# Nanobody mutations against an HTH hxlR-type protein

The target was an HTH hxlR-type domain-containing protein from Actinomycetes.

Target sequence, possibly a single domain: MTRSTAANAQVIDSSGCEAAGGIMSFVSQRWTSAIMLAGARGARHFSEYRRMVGGISPRMLSVRLTELEQHGLVHREVVPSMPVQVRYQLTERGLSLLSAVDAITRWTHEPS

Starting nanobody, numbered sequentially along the chain: QVQLQESGGGLVQPGGSLRLSCAASGDGFSINRAGWYRQAPGHQRELVAVKYGDRYIYYTESVKGRFTISRDNARKMVYLQMNSLKPEDTAVYYCNADIKLYSDTSDYYEDYWGQGTQVTVSS

All structures described here, and all gains, losses and ties in binding, were computed rather than measured.

## Variant 1: His52, Val56, Asn58 and Gln111

With histidine in place of the nanobody's Tyr52, valine in place of Tyr56, asparagine in place of Tyr58 and glutamine in place of Asp111, predicted binding was weaker. No reliable pose emerged. The original CDR2 tyrosines had covered the target's helical Leu37, Ala40, Arg41, Leu95 and Leu98, a surface that smaller side chains probably filled poorly.

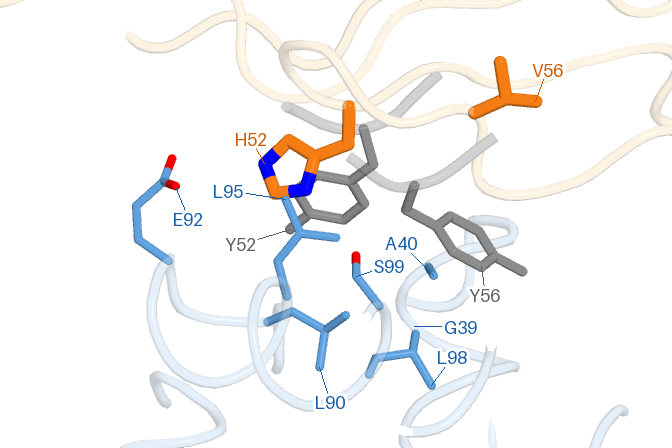
His52 and Val56 laid onto the earlier pose near target Ala40 and Leu95, with old side chains gray, new ones orange and target residues blue. Here and below, any dashes link polar atoms that lie close in one sampled model; some don't hold up in repeat predictions, and the text doesn't count them.

## Variant 2: Ser55 and Tyr98

Serine in place of Arg55 and tyrosine in place of Asp98 reduced predicted binding. The docking became uncertain. Arg55 had hydrogen-bonded to the target's Ser96, while Asp98, in CDR3, had formed a salt bridge with the target's Arg44 that neutral tyrosine could not reproduce.

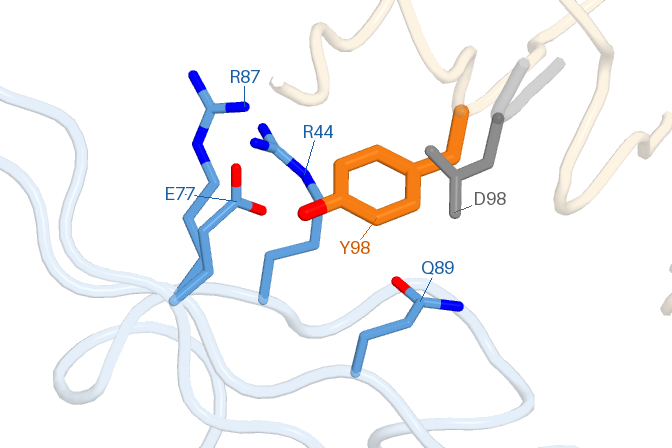
Tyrosine in place of Asp98, with target Arg44 and Arg87.

## Variant 3: Ser32, Asn33, Thr108 and Ile111

Serine in place of Asn32, asparagine in place of Arg33, threonine in place of Tyr108 and isoleucine in place of Asp111 gave an expected weaker binder. Its placement was unresolved. The old contacts explained little: they were marginal, apart from a potentially repulsive approach of Arg33, in CDR1, to the target's Arg44.

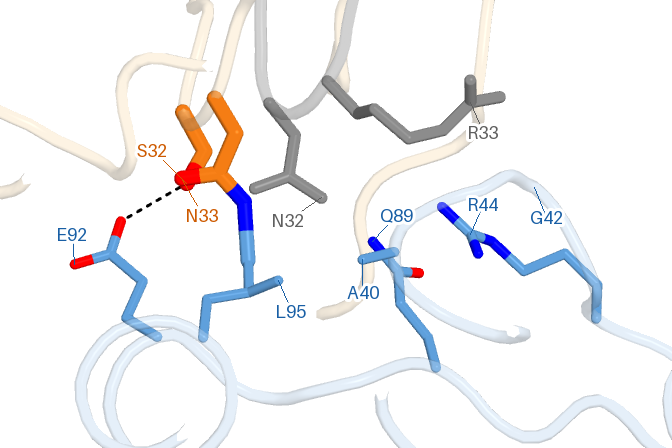
Asn33 and Ser32, with target Arg44, Gln89 and Glu92.

## Variant 4: Phe52, Lys58, Asn108 and Phe109

Predicted binding fell with phenylalanine in place of both Tyr52 and Tyr109, lysine in place of Tyr58 and asparagine in place of Tyr108. No convincing complex formed. Phe52 lacked the hydroxyl that had bonded to the target's Leu90 backbone, and Lys58 may have been repelled by the target's Arg41.

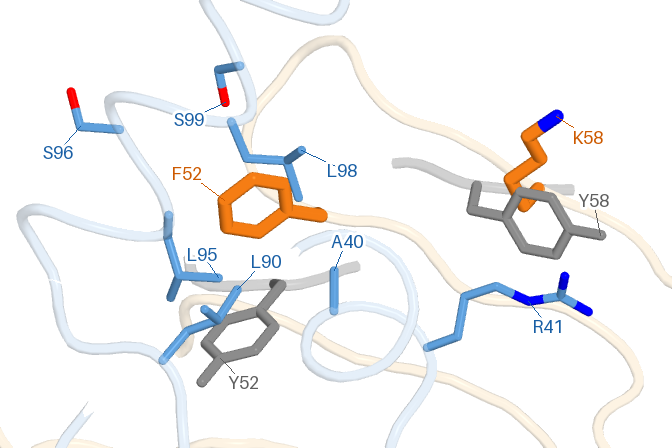
Phe52 and Lys58, with target Arg41, Leu90 and Leu95.

## Variant 5: Gln33, Ala52, Phe109 and Glu111

This variant carried glutamine in place of Arg33, alanine in place of Tyr52, phenylalanine in place of Tyr109 and glutamate in place of Asp111, and its predicted binding was weaker. Tyr52 had rested on the target's helices and Tyr109 on its strands, but without a dependable pose the loss could not be localized.

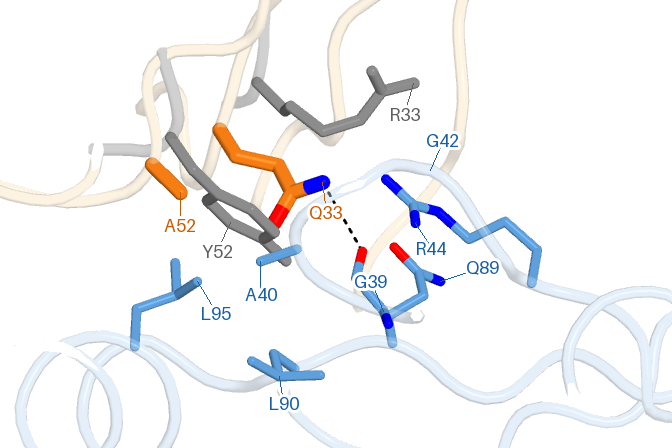
Gln33 and Ala52, with target Ala40, Arg44 and Leu95.

## Variant 6: His33 and Phe109

Histidine in place of Arg33, together with phenylalanine in place of Tyr109, lowered predicted binding. The orientation was again uncertain. Tyr109 had lain against the target's Glu77 and Gln89, polar neighbors that might favor a hydroxylated ring, although the mutation at 33 could equally have been responsible.

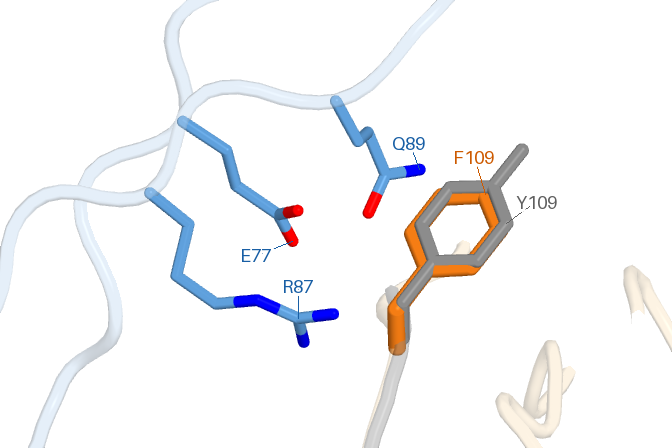
Phe109 laid onto the earlier pose, with target Glu77, Arg87 and Gln89.

## Variant 7: Gln32 and Arg110

With glutamine in place of Asn32 and arginine in place of Glu110, predicted binding was stronger. Glu110 had only grazed the target's Arg87, whereas Arg110 formed a salt bridge with the target's Glu77 and lay against its Val79. Gln32 remained peripheral, so the charge reversal in CDR3 was the likelier cause. Both mutations were kept in the new best design so far.

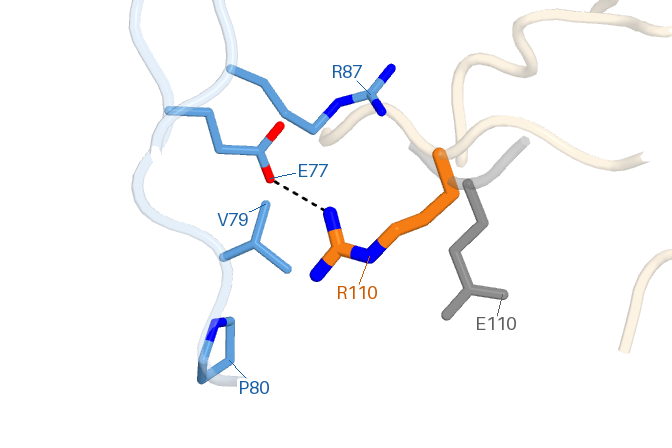
Arginine in place of Glu110, with target Glu77 and Val79.

## Variant 8: Tyr32, Leu107, Phe109 and Glu110

Tyrosine in place of Gln32, leucine in place of Asp107, phenylalanine in place of Tyr109 and glutamate in place of Arg110 greatly reduced predicted binding. No trustworthy pose remained. Restoring Glu110 removed the positive partner of the target's Glu77, a plausible cost, though the other mutations were not tested separately.

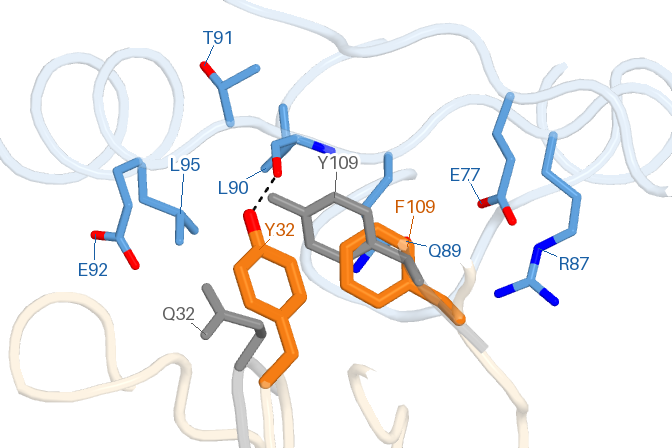
Phe109 and Tyr32, with target Glu77, Gln89 and Glu92.

## Variant 9: His52, Leu58, Leu109 and Phe111

With histidine in place of Tyr52, leucine in place of both Tyr58 and Tyr109, and phenylalanine in place of Asp111, the nanobody was expected to be a far weaker binder. It could not be placed reliably. Tyrosines facing the target's helices and strands were lost together, along with Asp111's salt bridges to the target's Arg44 and Arg87.

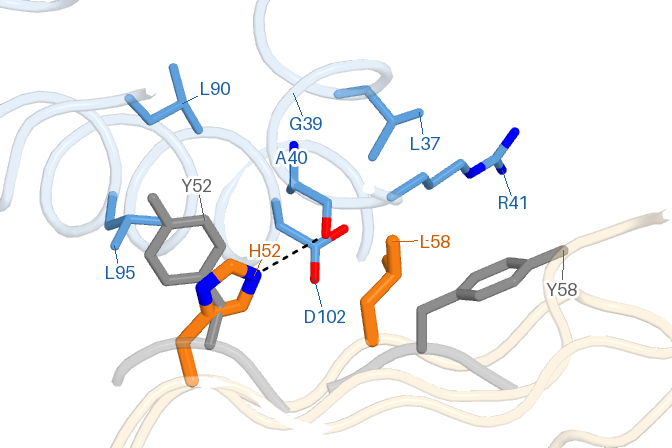
His52 and Leu58, with target Ala40, Arg41 and Leu95.

## Variant 10: Arg56, Phe96, Lys110 and Gln111

Arginine in place of Tyr56, phenylalanine in place of Asn96, lysine in place of Arg110 and glutamine in place of Asp111 made predicted binding much weaker. The pose was unresolved. Tyr56 had contacted the target's Leu37, Ala40 and Arg41, a greasy and positive setting probably ill-suited to arginine. The nanobody's Asn96 and Asp111 had both provided polar partners for the target's Arg44.

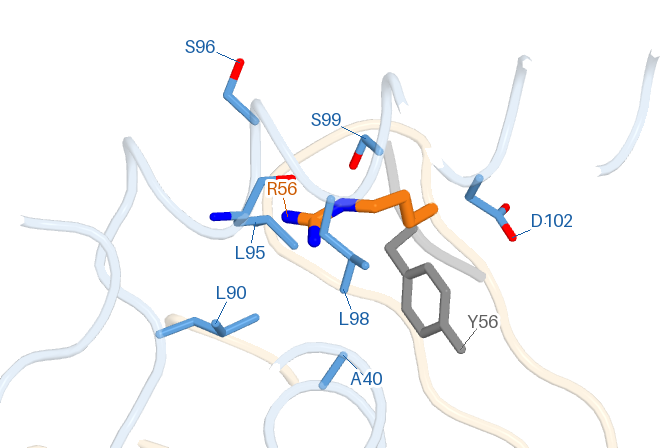
Arg56 laid onto the earlier pose, with target Ala40, Leu95 and Asp102.

## Variant 11: Gln58 and Arg100

Predicted binding dropped sharply with glutamine in place of Tyr58 and arginine in place of Lys100. No credible docking was found. Since Lys100 had made no lasting contact, the likelier cause was losing the flat ring that had lain against the target's Arg41.

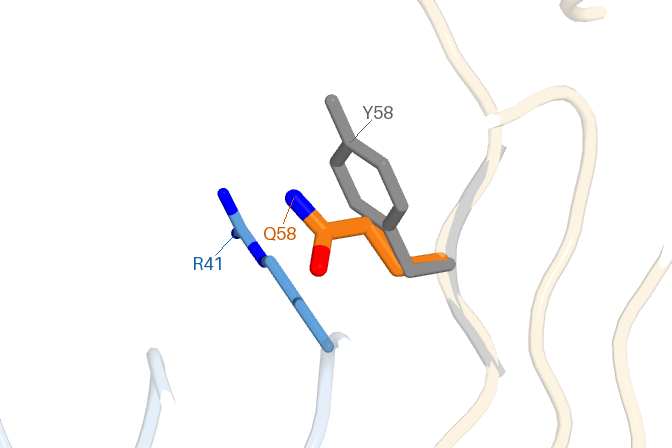
Gln58 laid onto the earlier pose, with target Arg41.

## Variant 12: Ala50 and Phe58

Alanine in place of Val50 and phenylalanine in place of Tyr58 left predicted binding essentially unchanged. Ala50 gave up only glancing contacts, and Phe58 still rested on the target's Arg41, suggesting that the ring mattered more than its hydroxyl. Neither mutation was kept.

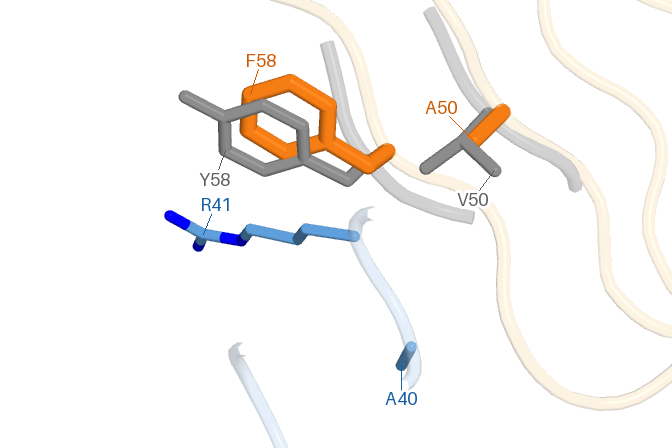
Phe58 and Ala50, with target Ala40 and Arg41.

## Variant 13: Tyr55 and Lys110

With tyrosine in place of Arg55 and lysine in place of Arg110, predicted binding was reduced. Tyr55 packed against the target's Leu95 and made a backbone hydrogen bond to its Ser99, but Tyr52 left the target's Leu90. Lys110, despite its charge, engaged neither Glu77 nor Val79 on the target, perhaps lacking arginine's reach.

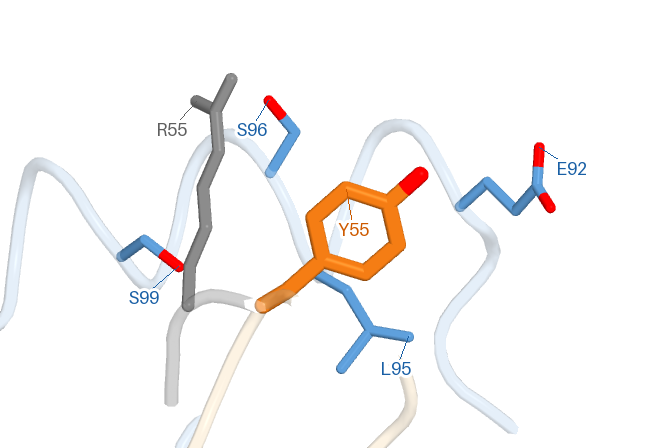
Tyrosine in place of Arg55, with target Leu95 and Ser99.

## Variant 14: Ile55 and Phe109

Isoleucine in place of Arg55 and phenylalanine in place of Tyr109 yielded an expected weaker binder. Ile55 preserved the contact with the target's Ser99. Phe109, however, shifted its backbone hydrogen bond from the target's Glu77 to Gln89 and packed against the target's Glu92, while Tyr52 lost its packing on the target's Leu90. This rearrangement may have accounted for the decline.

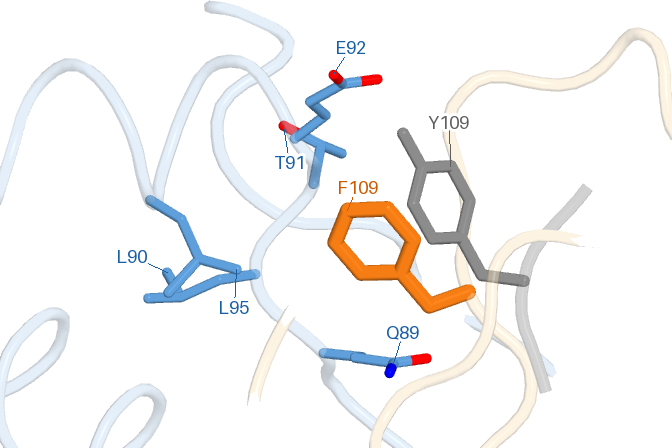
Phe109 with the old binder laid onto the new pose, near target Gln89 and Glu92.

## Variant 15: Ile52 and Val110

Predicted binding was about the same with isoleucine in place of Tyr52 and valine in place of Arg110. Ile52 retained the target's Ala40 and Leu95, while Val110 lost the salt bridge. The pose shifted, bringing Arg33 to the target's Ala40 backbone and Asp107 to its Thr91 and Glu92, which possibly compensated. The variant was not carried forward.

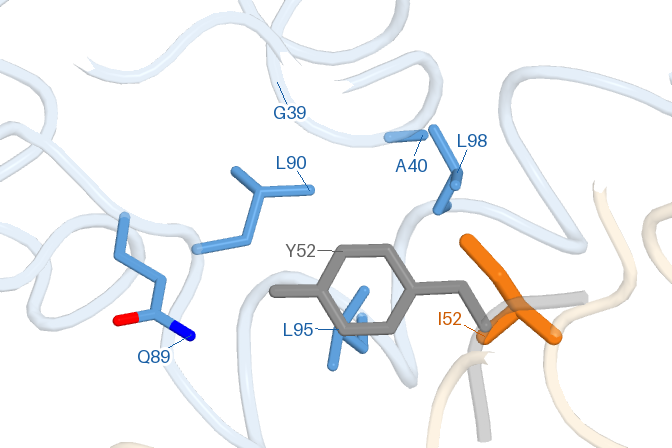
Isoleucine in place of Tyr52, with target Ala40, Leu90 and Leu95.

## Variant 16: Tyr32 and Phe111

Tyrosine in place of Gln32 and phenylalanine in place of Asp111 improved predicted binding. Where glutamine had merely brushed the target's Glu92, Tyr32 packed against its Thr91, Glu92 and Leu95 and hydrogen-bonded to its Gln89 and Leu90 backbone. Tyr52 meanwhile relinquished that leucine. Phe111 traded salt bridges for packing on the target's Arg44, Arg87 and Gln89. Either ring could have contributed, and this became the best design so far.

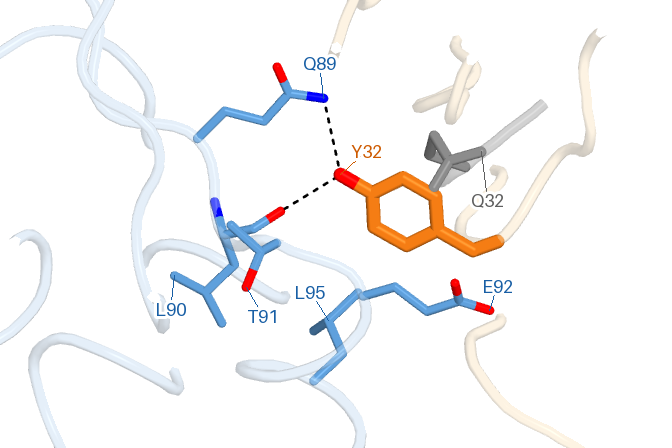
Tyrosine in place of Gln32, with target Gln89, Leu90, Glu92 and Leu95.

## Variant 17: Val34 and Ala52

Valine in place of Ala34 and alanine in place of Tyr52 made little difference to predicted binding. Position 34 stayed clear of the target, and Ala52 still touched the target's Leu95. Arg33 and Tyr56 took up packing on the target's Ala40, apparently covering for the missing ring. These mutations were not retained.

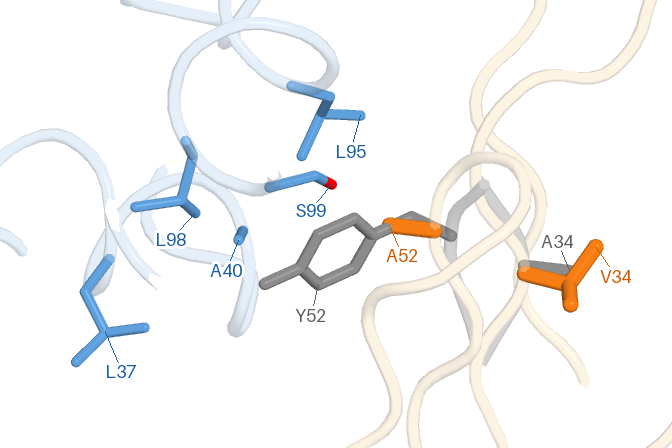
Ala52 and Val34, with target Ala40 and Leu95.

## Variant 18: Lys33, Ile55, Trp58 and Asp111

With lysine in place of Arg33, isoleucine in place of Arg55, tryptophan in place of Tyr58 and aspartate in place of Phe111, the nanobody was expected to be a stronger binder. Arg55 had no longer held a stable contact, whereas Ile55 lay along the target's helix at Glu92, Leu95 and Ser96, with a backbone hydrogen bond to its Ser99. Trp58 covered the target's Arg41, and Asp111 regained its salt bridge with the target's Arg87.

Lys33 lost arginine's contacts with the target's Ala40 and Leu95, while Tyr52 gained hydrogen bonds to the target's Gly39 and Ala40 backbone. No single mutation could be credited, and all were carried into the best design so far.

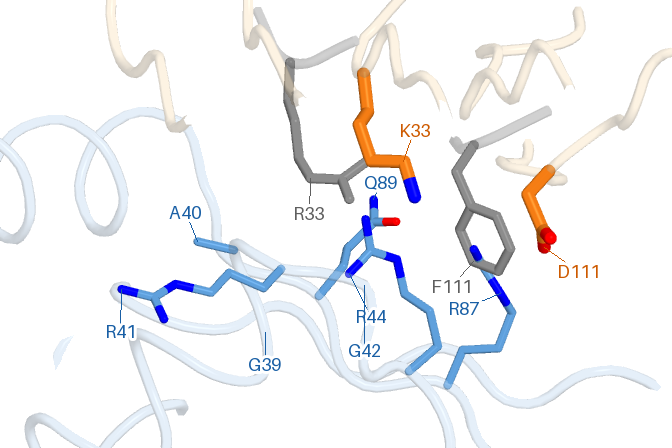
Lys33 and Asp111, with target Ala40, Arg44 and Arg87.

## Variant 19: Arg33 and Leu102

Arginine in place of Lys33 and leucine in place of Tyr102 left predicted binding far weaker. Arg33 only skimmed the target's Ala40, Arg41 and Gly42, and neither residue at the nanobody's position 102 made lasting contact. Elsewhere, Asp98 lost its salt bridge to the target's Arg87, Arg110 its bridge to the target's Glu77, and Tyr32 its bond to the target's Glu92 backbone. Earlier designs had accommodated Arg33, so an indirect effect on CDR3 was possible.

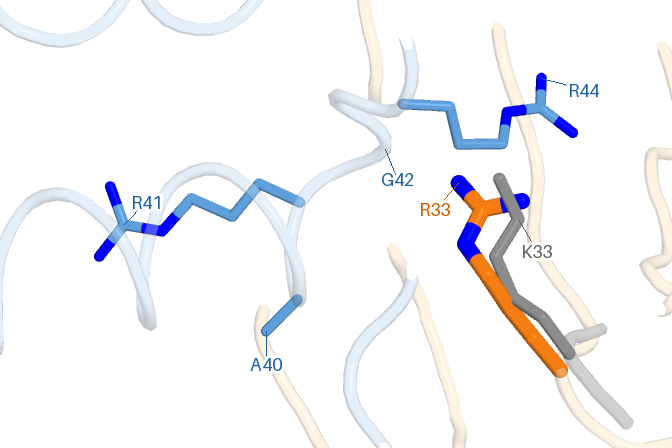
Arginine in place of Lys33, with target Ala40, Arg41 and Gly42.

## The resulting design

Variant 18 was the best overall, differing from the start by Tyr32, Lys33, Ile55, Trp58 and Arg110. Its predicted binding was far stronger than the starting nanobody's, though the modelled interface was only moderately certain.

Final sequence: QVQLQESGGGLVQPGGSLRLSCAASGDGFSIYKAGWYRQAPGHQRELVAVKYGDIYIWYTESVKGRFTISRDNARKMVYLQMNSLKPEDTAVYYCNADIKLYSDTSDYYRDYWGQGTQVTVSS

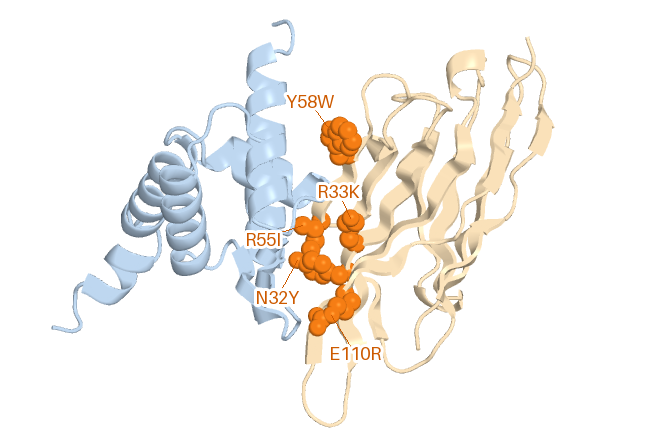
The final complex, with the target pale blue, the nanobody pale orange and side chains that differ from the start as orange spheres.

## What the target wanted from a binder

On the target's helices, the predictions favored aromatic and hydrophobic cover: nanobody Tyr32 and Ile55 around target Glu92 and Leu95, Tyr56 over target Ala40, Leu95 and Leu98, and an aromatic residue at 58, alongside framework Leu47, against target Arg41. Position 52 tolerated smaller hydrophobic residues in some backgrounds.

On the strands and neighboring loop, they favored complementary charges from CDR3: Arg110 for target Glu77, Asp98 for target Arg44 and Arg87, and Asp111 for target Arg87, although phenylalanine also served at 111. Tyr109 held the strand around target Gln89.

The predictions argued against replacing Tyr56, Asp98 or Tyr109, against nonaromatic residues at 58, and against glutamate or lysine at 110. Every variant combined mutations, however, so these preferences remained inferences.